A binder to this site on the DUF4276 family protein faces mixed chemistry: helices present acidic, basic and hydrophobic side chains close together, beside loops with exposed backbone. The binder here is a nanobody.

Target sequence: MRSNNLASALVPVIPVRMTEAWLLLDESAIRRVAGNPRGKTDLGLPKAHQVESIADPKELLDQCLLTAANVTGRRRDSLRKRFPQNRRQLLERLDRNGPITQLASWKLLLSDIESVTARWTSND

Starting nanobody: QVQLQESGGGLVQAGGSLRLSCAASGTLSPNTKMGWYRQAPGKEREFVATISNIETTYYADSVKGRFTISRDNAKNTVYLQMNSLKPEDTAVYYCAVTSIITNRVSYWGQGTQVTVSS

Co-folded model of the target and the binder:
């Protein structure tokens, strides 16, 4: 009897900070999630080739969200409490066909998924 | 271009306190943090503390519990409250602006001398 654990087989071996780094690539999504989609304030976003080497991409992403919202006082404090939800919203909106496709970490994830899928197909 | 001006250094007895200030002029990139480094004579410059725009703080182990970093974002000013000073804290203290993207110091201040007499 063969037992497949698809959830275990599909879990990517990628650090959590790498998924947060991916979210830095989509300026328009950051502005929308921050509630200021037409804002023009410079966010200071990294270039694509820099994102995989950022030591603390969560901190950078939170600062970008704060800058994009362009809020002060109590609105700033309220936004800081919502950073986890905002990051989740960004992940749900991740464009799998966008700039992420050029990243080594993304290509590795796709390669791992393809390898696992091929093994399942050949075993069936 | 950013210029950093430190103030508040001086001579103090061991066990005493000092408060350093660093004001930044010009436009800071939104994704920077401000902090302090120090350099004693004949030694390499070492990290002391940083604070980000969202007020996340980090301290060197040698100063934890004695030093407190804070900032006033409206004034682009960072402060270092130094309590329970020891002769080993004697150094030139440099204000620094660090890129969160590269983890490199983008701007240095001119430094302010802190001397702790025993």
């Amino acid at each position: 009897m063969r037992s497949n654990n698809l959830a275990s087989a599909l879990v990517p071996v990628i650090p959590v900070r790498m998924t947060e780094a991916w979210l830095l690539l989509d300026e328009s999504a950051i502005r929308r999630v921050a509630g200021n989609p037409r804002g023009k304030t410079d966010l200071g976003l990294p270039k694509a080739h820099q994102v995989e080497s950022i030591a603390d991409p969560k901190e950078l992403l939170d600062q970008c969200l704060l800058t994009a919202a362009n809020v002060t006082g109590r609105r700033r404090d309220s936004l800081r409490k919502r950073f986890p939800q905002n990051r989740r919203q960004l992940l749900e909106r991740l464009d799998r066909n966008g700039p992420i496709t050029q990243l080594a970490s993304w290509k590795l994830l796709l390669s791992d998924i393809e390898s696992v899928t091929a093994r399942w197909t050949s075993n069936d | 271009q950013v210029q950093l001006q430190e103030s508040g250094g001086g001579l103090v007895q061991a066990g005493g306190s000092l408060r350093l200030s660093c004001a930044a002029s010009g436009t800071l990139s939104p994704n920077t943090k401000m902090g302090w480094y120090r350099q004693a004579p004949g030694k390499e410059r070492e990290f002391v503390a940083t604070i980000s725009n969202i007020e996340t703080t980090y301290y060197a182990d040698s100063v934890k519990g004695r030093f407190t970093i804070s900032r006033d974002n409206a004034k682009n000013t960072v402060y270092l409250q130094m309590n329970s000073l020891k002769p080993e804290d004697t150094a030139v203290y440099y204000c620094a602006v660090t890129s969160i993207i590269t983890n490199r110091v983008s701007y240095w201040g001119q430094g302010t001398q802190v001397t702790v007499s025993s």

All structures are modelled, and the effects on binding are estimates that no experiment has tested. Numbering runs sequentially along each chain, without an antibody scheme. Each variant edits the reference, the best nanobody so far, and is compared with it.

## Positions 53 and 55

In CDR2, asparagine 53 goes to leucine and glutamate 55 to aspartate. Asn53 rests on target Gln63 and hydrogen-bonds through backbone to target Arg76, while Glu55 pairs with target Arg80. Predicted binding is enhanced, and this variant becomes the reference.

Leu53 adds a backbone bond to Gln63, and Asp55 pairs with both arginines. These gains probably outweigh the lost hydrogen bond from binder Ser52 to target Glu59, though neither edit can be credited alone.

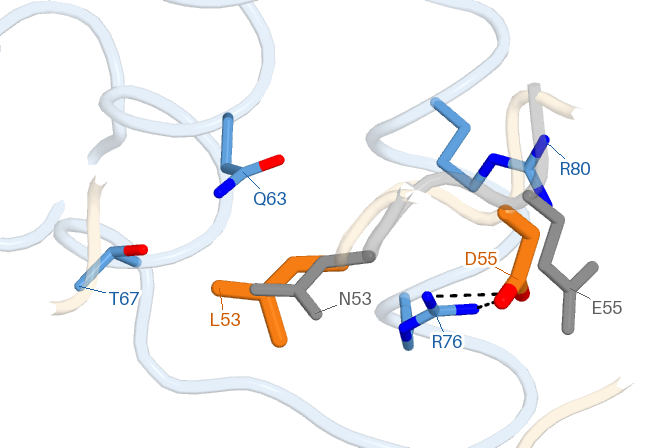
Asparagine 53 to leucine and glutamate 55 to aspartate near target Gln63, Arg76 and Arg80, with old side chains gray, new ones orange and target residues blue. Dashes in these pictures mark polar contacts in a single prediction; some don't hold up in repeat predictions, and the text doesn't count them.

## Positions 52 and 55

Serine 52, which grazes target Glu59 and Gln63, goes to glutamate, and aspartate 55, partner of the target arginines, to alanine. The variant is predicted to lose much affinity. No reliable pose emerges, plausibly because the edits put an acid near Glu59 while removing the salt bridges.

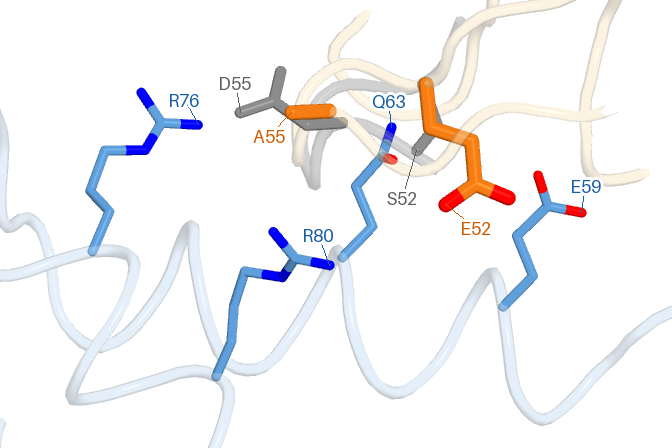
Serine 52 to glutamate and aspartate 55 to alanine, with target Glu59, Arg76 and Arg80.

## Position 30

Proline 30 goes to tyrosine in CDR1. The proline lies against target Leu43, Gly44 and Thr67, with a backbone bond to Gln63. Modelling leaves this binder far less able to bind. Tyr30 finds no lasting contact, suggesting that it cannot fit where the compact proline sits.

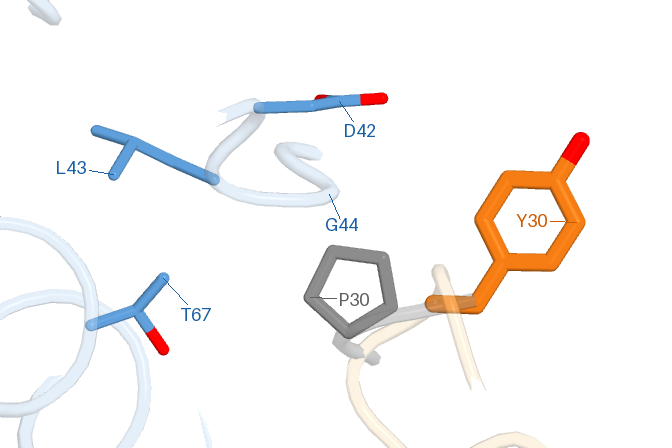
Proline 30 to tyrosine, with target Leu43, Gly44 and Thr67.

## Position 53

Leucine 53, backbone-bonded to target Gln63 and Arg76, goes to valine. Interaction is expected to be disfavoured. Val53 still touches Gln63 but loses the bond to it, perhaps because branching next to the backbone shifts the loop.

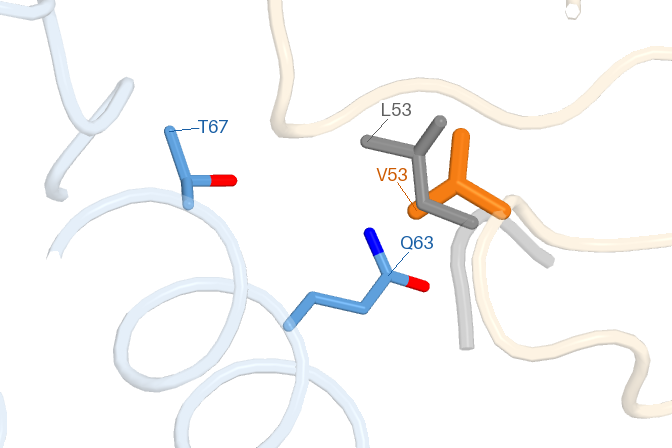
Leucine 53 to valine, with target Gln63 and Thr67.

## Positions 52, 55 and 100

The edits are serine 52 to threonine, aspartate 55 to asparagine and isoleucine 100 to serine. Ser52 skims target Glu59, Asp55 holds the target arginines, and Ile100 in CDR3 leans on target Leu60. Computed binding is diminished. Thr52 meets Glu59, but neutral Asn55 forms no salt bridges and Ser100 hardly reaches Leu60; either loss could be responsible.

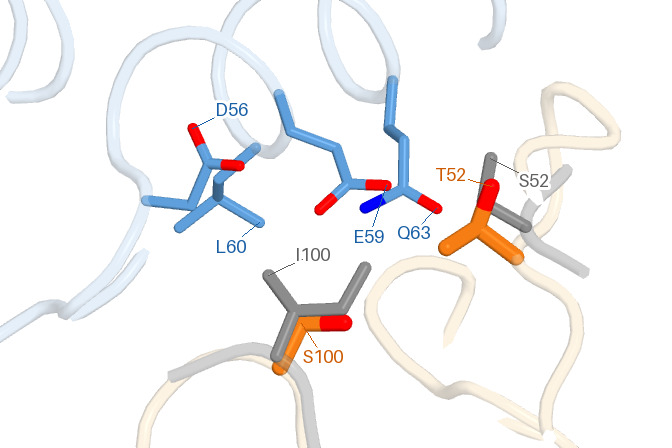
Isoleucine 100 to serine and serine 52 to threonine, with target Glu59 and Leu60.

## Positions 53, 55 and 100

Leucine 53 goes to glutamine, aspartate 55 to glutamate and isoleucine 100 to threonine, at the contacts with target Gln63, the arginines and Leu60 respectively. A large loss of affinity is predicted. Gln53 lacks the backbone bonds, Glu55 and Thr100 make only faint contact, and binder Ile54 leaves target Phe83. Both loops appear to loosen.

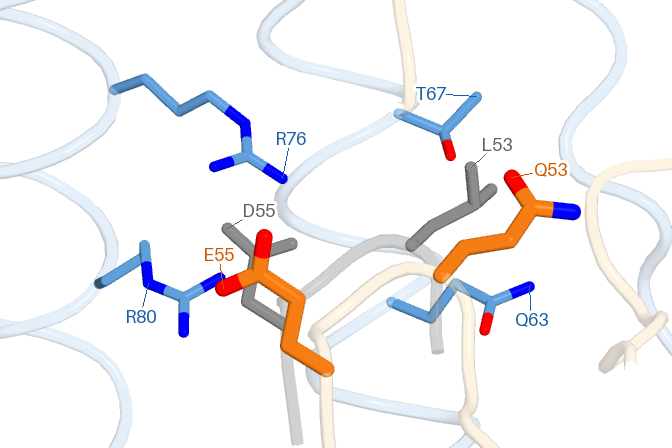
Leucine 53 to glutamine and aspartate 55 to glutamate, with target Gln63, Arg76 and Arg80.

## Positions 33, 52 and 53

This variant takes lysine 33 to leucine, serine 52 to aspartate and leucine 53 to glycine. Lys33 forms a salt bridge with target Glu59, Ser52 lies nearby, and Leu53 contacts target Gln63. The modelled binder is much less able to bind. The bridge disappears, Asp52 sits against the like-charged Glu59, and Gly53 loses Gln63. Charge repulsion and a more flexible loop may both contribute.

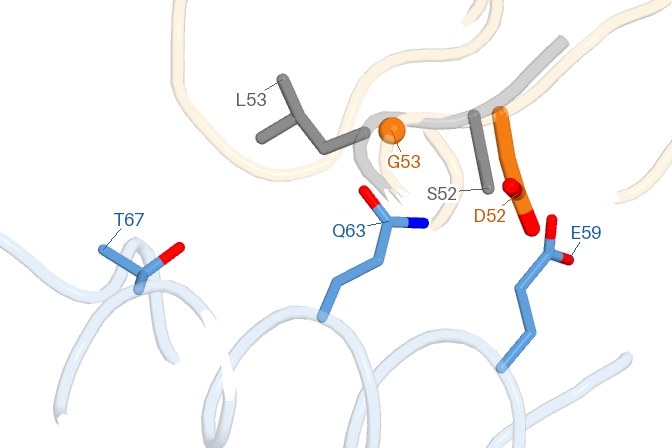
Leucine 53 to glycine and serine 52 to aspartate, with target Glu59 and Gln63.

## Positions 53, 55 and 56

Leucine 53, on target Gln63, goes to phenylalanine; aspartate 55, at the target arginines, to asparagine; and threonine 56, brushing target Glu59, to alanine. Under these edits, interaction is predicted to be disfavoured. Phe53 and Ala56 keep their predecessors' contacts, so the salt bridges missing at Asn55 are the likeliest cause.

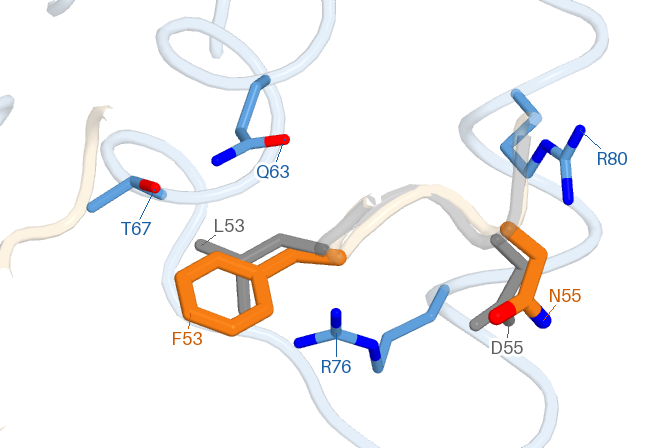
Leucine 53 to phenylalanine and aspartate 55 to asparagine, with target Gln63, Arg76 and Arg80.

## Positions 32, 54 and 100

The edits are threonine 32 to alanine, isoleucine 54 to arginine and isoleucine 100 to threonine. Thr32 has a backbone bond to target Gln63, Ile54 nestles among target Asp62, Gln63, Leu66 and Phe83, and Ile100 touches target Leu60. Predicted binding is greatly diminished.

Arg54 shifts to target Leu66 and Thr67, and binder positions 32 and 53 lose their bonds to Gln63. A long, charged side chain probably suits the isoleucine's niche poorly, though its effect is not isolated.

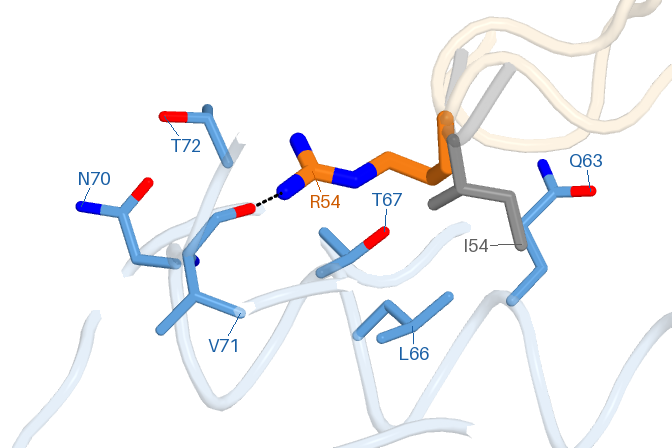
Isoleucine 54 to arginine, with the old binder laid onto the new pose, near target Gln63, Leu66 and Thr67.

## Position 100

Isoleucine 100, resting on target Leu60, goes to methionine. The variant is expected to gain affinity and becomes the reference. Met100 keeps Leu60 and also reaches target Glu59 and Gln63, presumably because its longer, flexible chain follows the helix surface.

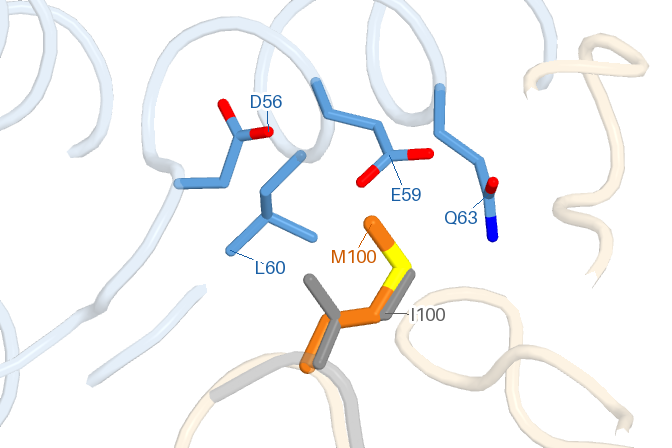
Isoleucine 100 to methionine, with target Glu59, Leu60 and Gln63.

## Positions 31 and 101

Asparagine 31, hydrogen-bonded to the backbone of target Gly44, goes to methionine, and isoleucine 101, against target Pro46 and Gln50, to histidine. The binder is predicted to be far less able to bind. Met31 spreads onto target Leu43, Leu60, Gln63 and Cys64 but loses the hydrogen bond, while His101 bonds to Gly44 and leaves Gln50. Broader contact apparently does not replace the original fit.

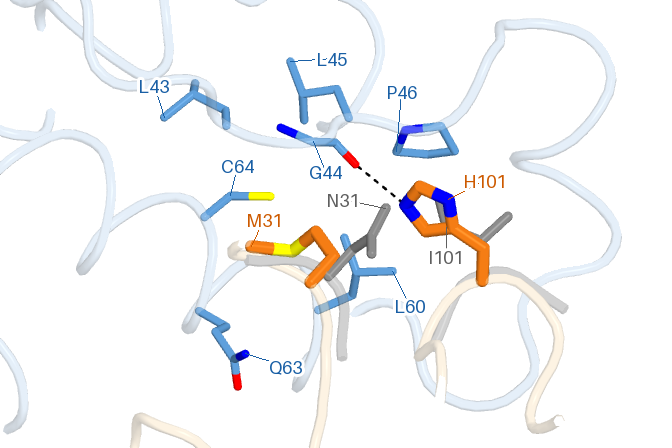
Asparagine 31 to methionine and isoleucine 101 to histidine, with target Gly44, Pro46 and Leu60.

## Position 28

Leucine 28, which has no persistent target contact, goes to isoleucine. Modelled interaction is essentially unaffected, and the reference stays. Ile28 also remains off the interface, which probably explains this.

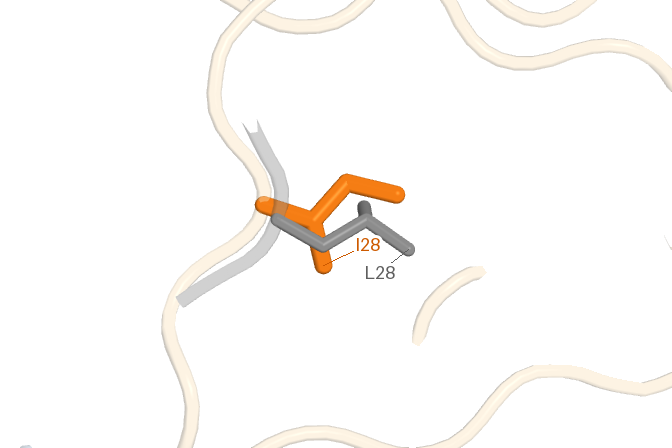
Leucine 28 to isoleucine, with no target residue close enough to draw.

## Position 57

Threonine 57, without a stable partner on the target, goes to isoleucine. Predicted binding is roughly preserved, and the edit is not kept. Ile57 finds no partner either, so its chemistry seems to matter little.

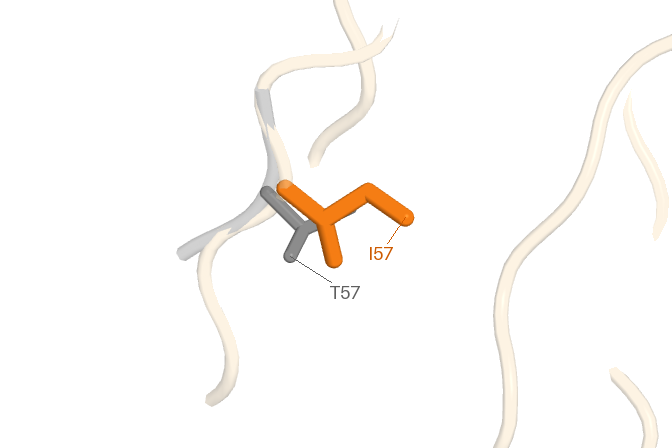
Threonine 57 to isoleucine, with no target residue within drawing range.

## Positions 31, 56 and 58

Asparagine 31 goes to glutamate, threonine 56 to phenylalanine and tyrosine 58 to lysine. The old residues contact target Gly44, Glu59 and Asp56 respectively. The variant is expected to keep about the affinity of the reference, which stands. Lys58 forms salt bridges with target Asp56 and Glu59, while Glu31 loses the Gly44 hydrogen bond, so gain and loss may cancel.

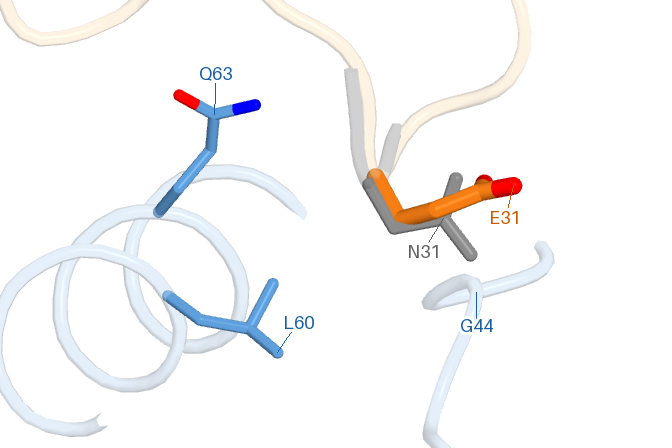
Asparagine 31 to glutamate, with target Gly44, Leu60 and Gln63.

## Position 101

Isoleucine 101, touching target Pro46 and Gln50, goes to methionine. The model leaves this binder less able to bind. Met101 keeps Pro46 but trades Gln50 for the target's Ile54, suggesting that the branched shape fits better here.

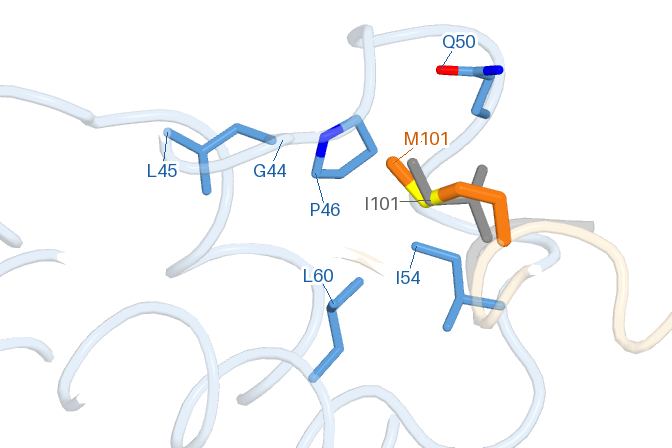
Isoleucine 101 to methionine, with target Pro46, Gln50 and Ile54.

## Positions 53, 56 and 99

The edits are leucine 53 to alanine, threonine 56 to serine and serine 99 to asparagine. Leu53 sits on target Gln63 and Thr56 on target Glu59, while Ser99 has no regular partner. Interaction is predicted to be favoured, and all three edits enter the reference.

Ala53 retains the backbone bonds, so leucine's bulk seems dispensable. Ser56 hydrogen-bonds to Glu59, against which binder Ser52 and Ile54 now settle, and Asn99 stays unengaged. CDR2 may sit closer, but no single edit can take the credit.

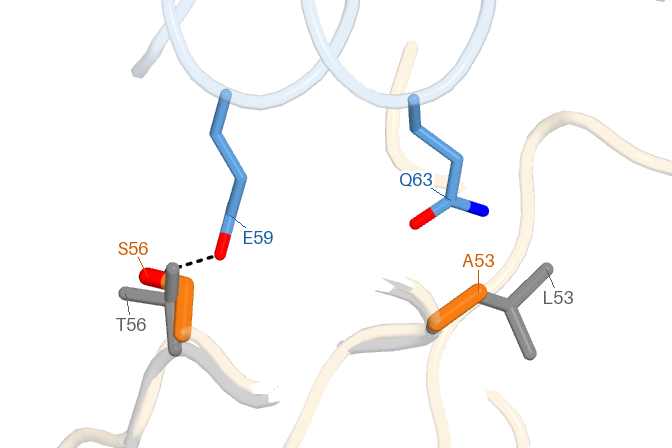
Leucine 53 to alanine and threonine 56 to serine, with target Glu59 and Gln63.

## Positions 54 and 101

Isoleucine 54, whose target neighbours include Asp62, Leu66 and Phe83, goes to aspartate, and isoleucine 101, on target Pro46 and Gln50, to tyrosine. The variant is predicted to lose affinity sharply. Without a dependable pose, contacts cannot explain this, but burying an acid near Asp62 and crowding Pro46 are plausible costs.

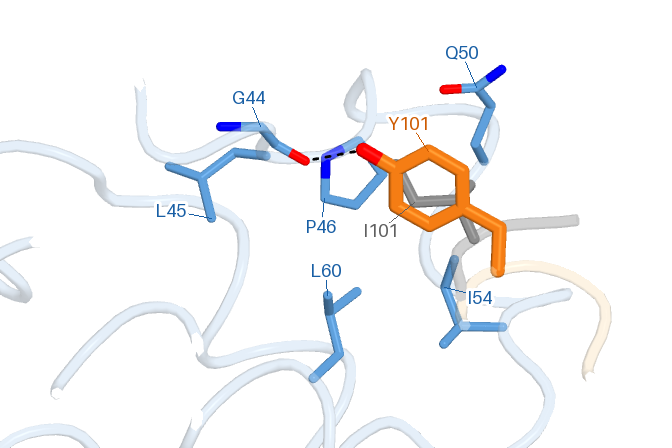
Isoleucine 101 to tyrosine, with target Pro46 and Gln50.

## What the predictions favour

The best design carries Ala53, Asp55, Ser56, Asn99 and Met100. Its interface is confidently modelled, and its predicted binding is far better than that of the starting nanobody.

Final sequence: QVQLQESGGGLVQAGGSLRLSCAASGTLSPNTKMGWYRQAPGKEREFVATISAIDSTYYADSVKGRFTISRDNAKNTVYLQMNSLKPEDTAVYYCAVTNMITNRVSYWGQGTQVTVSS

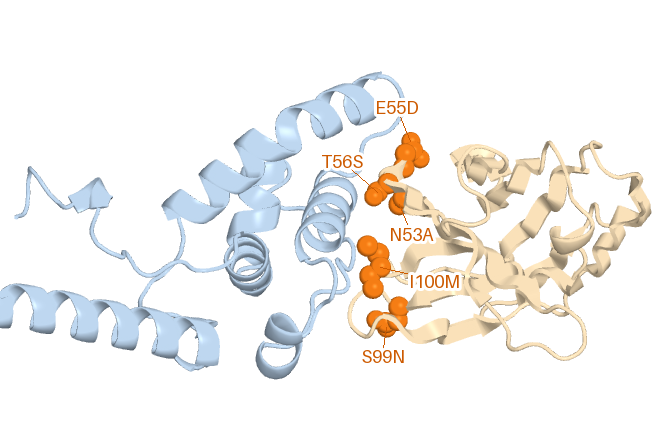
The final complex, with the target pale blue, the binder pale orange and side chains that differ from the start as orange spheres.

In CDR2, the predictions favour hydrophobic Ile54 against target Leu66 and Phe83, and a short acid, Asp55, at target Arg76 and Arg80. Position 53 does best with a residue that preserves its backbone bonds, such as alanine or leucine. Target Glu59 is served by binder Lys33 and small polar side chains at 52 and 56.

In CDR1, they favour compact Pro30 and hydrogen-bonding Asn31 along the target loop around Gly44. CDR3 does best with hydrophobic residues of different shapes: flexible Met100 over target Leu60 and branched Ile101 on target Pro46 and Gln50.

Single edits argue against tyrosine at 30, valine at 53 and methionine at 101. Combined edits suggest also avoiding an acid at 52, any charge at 54, a neutral residue at 55 and small polar residues at 100.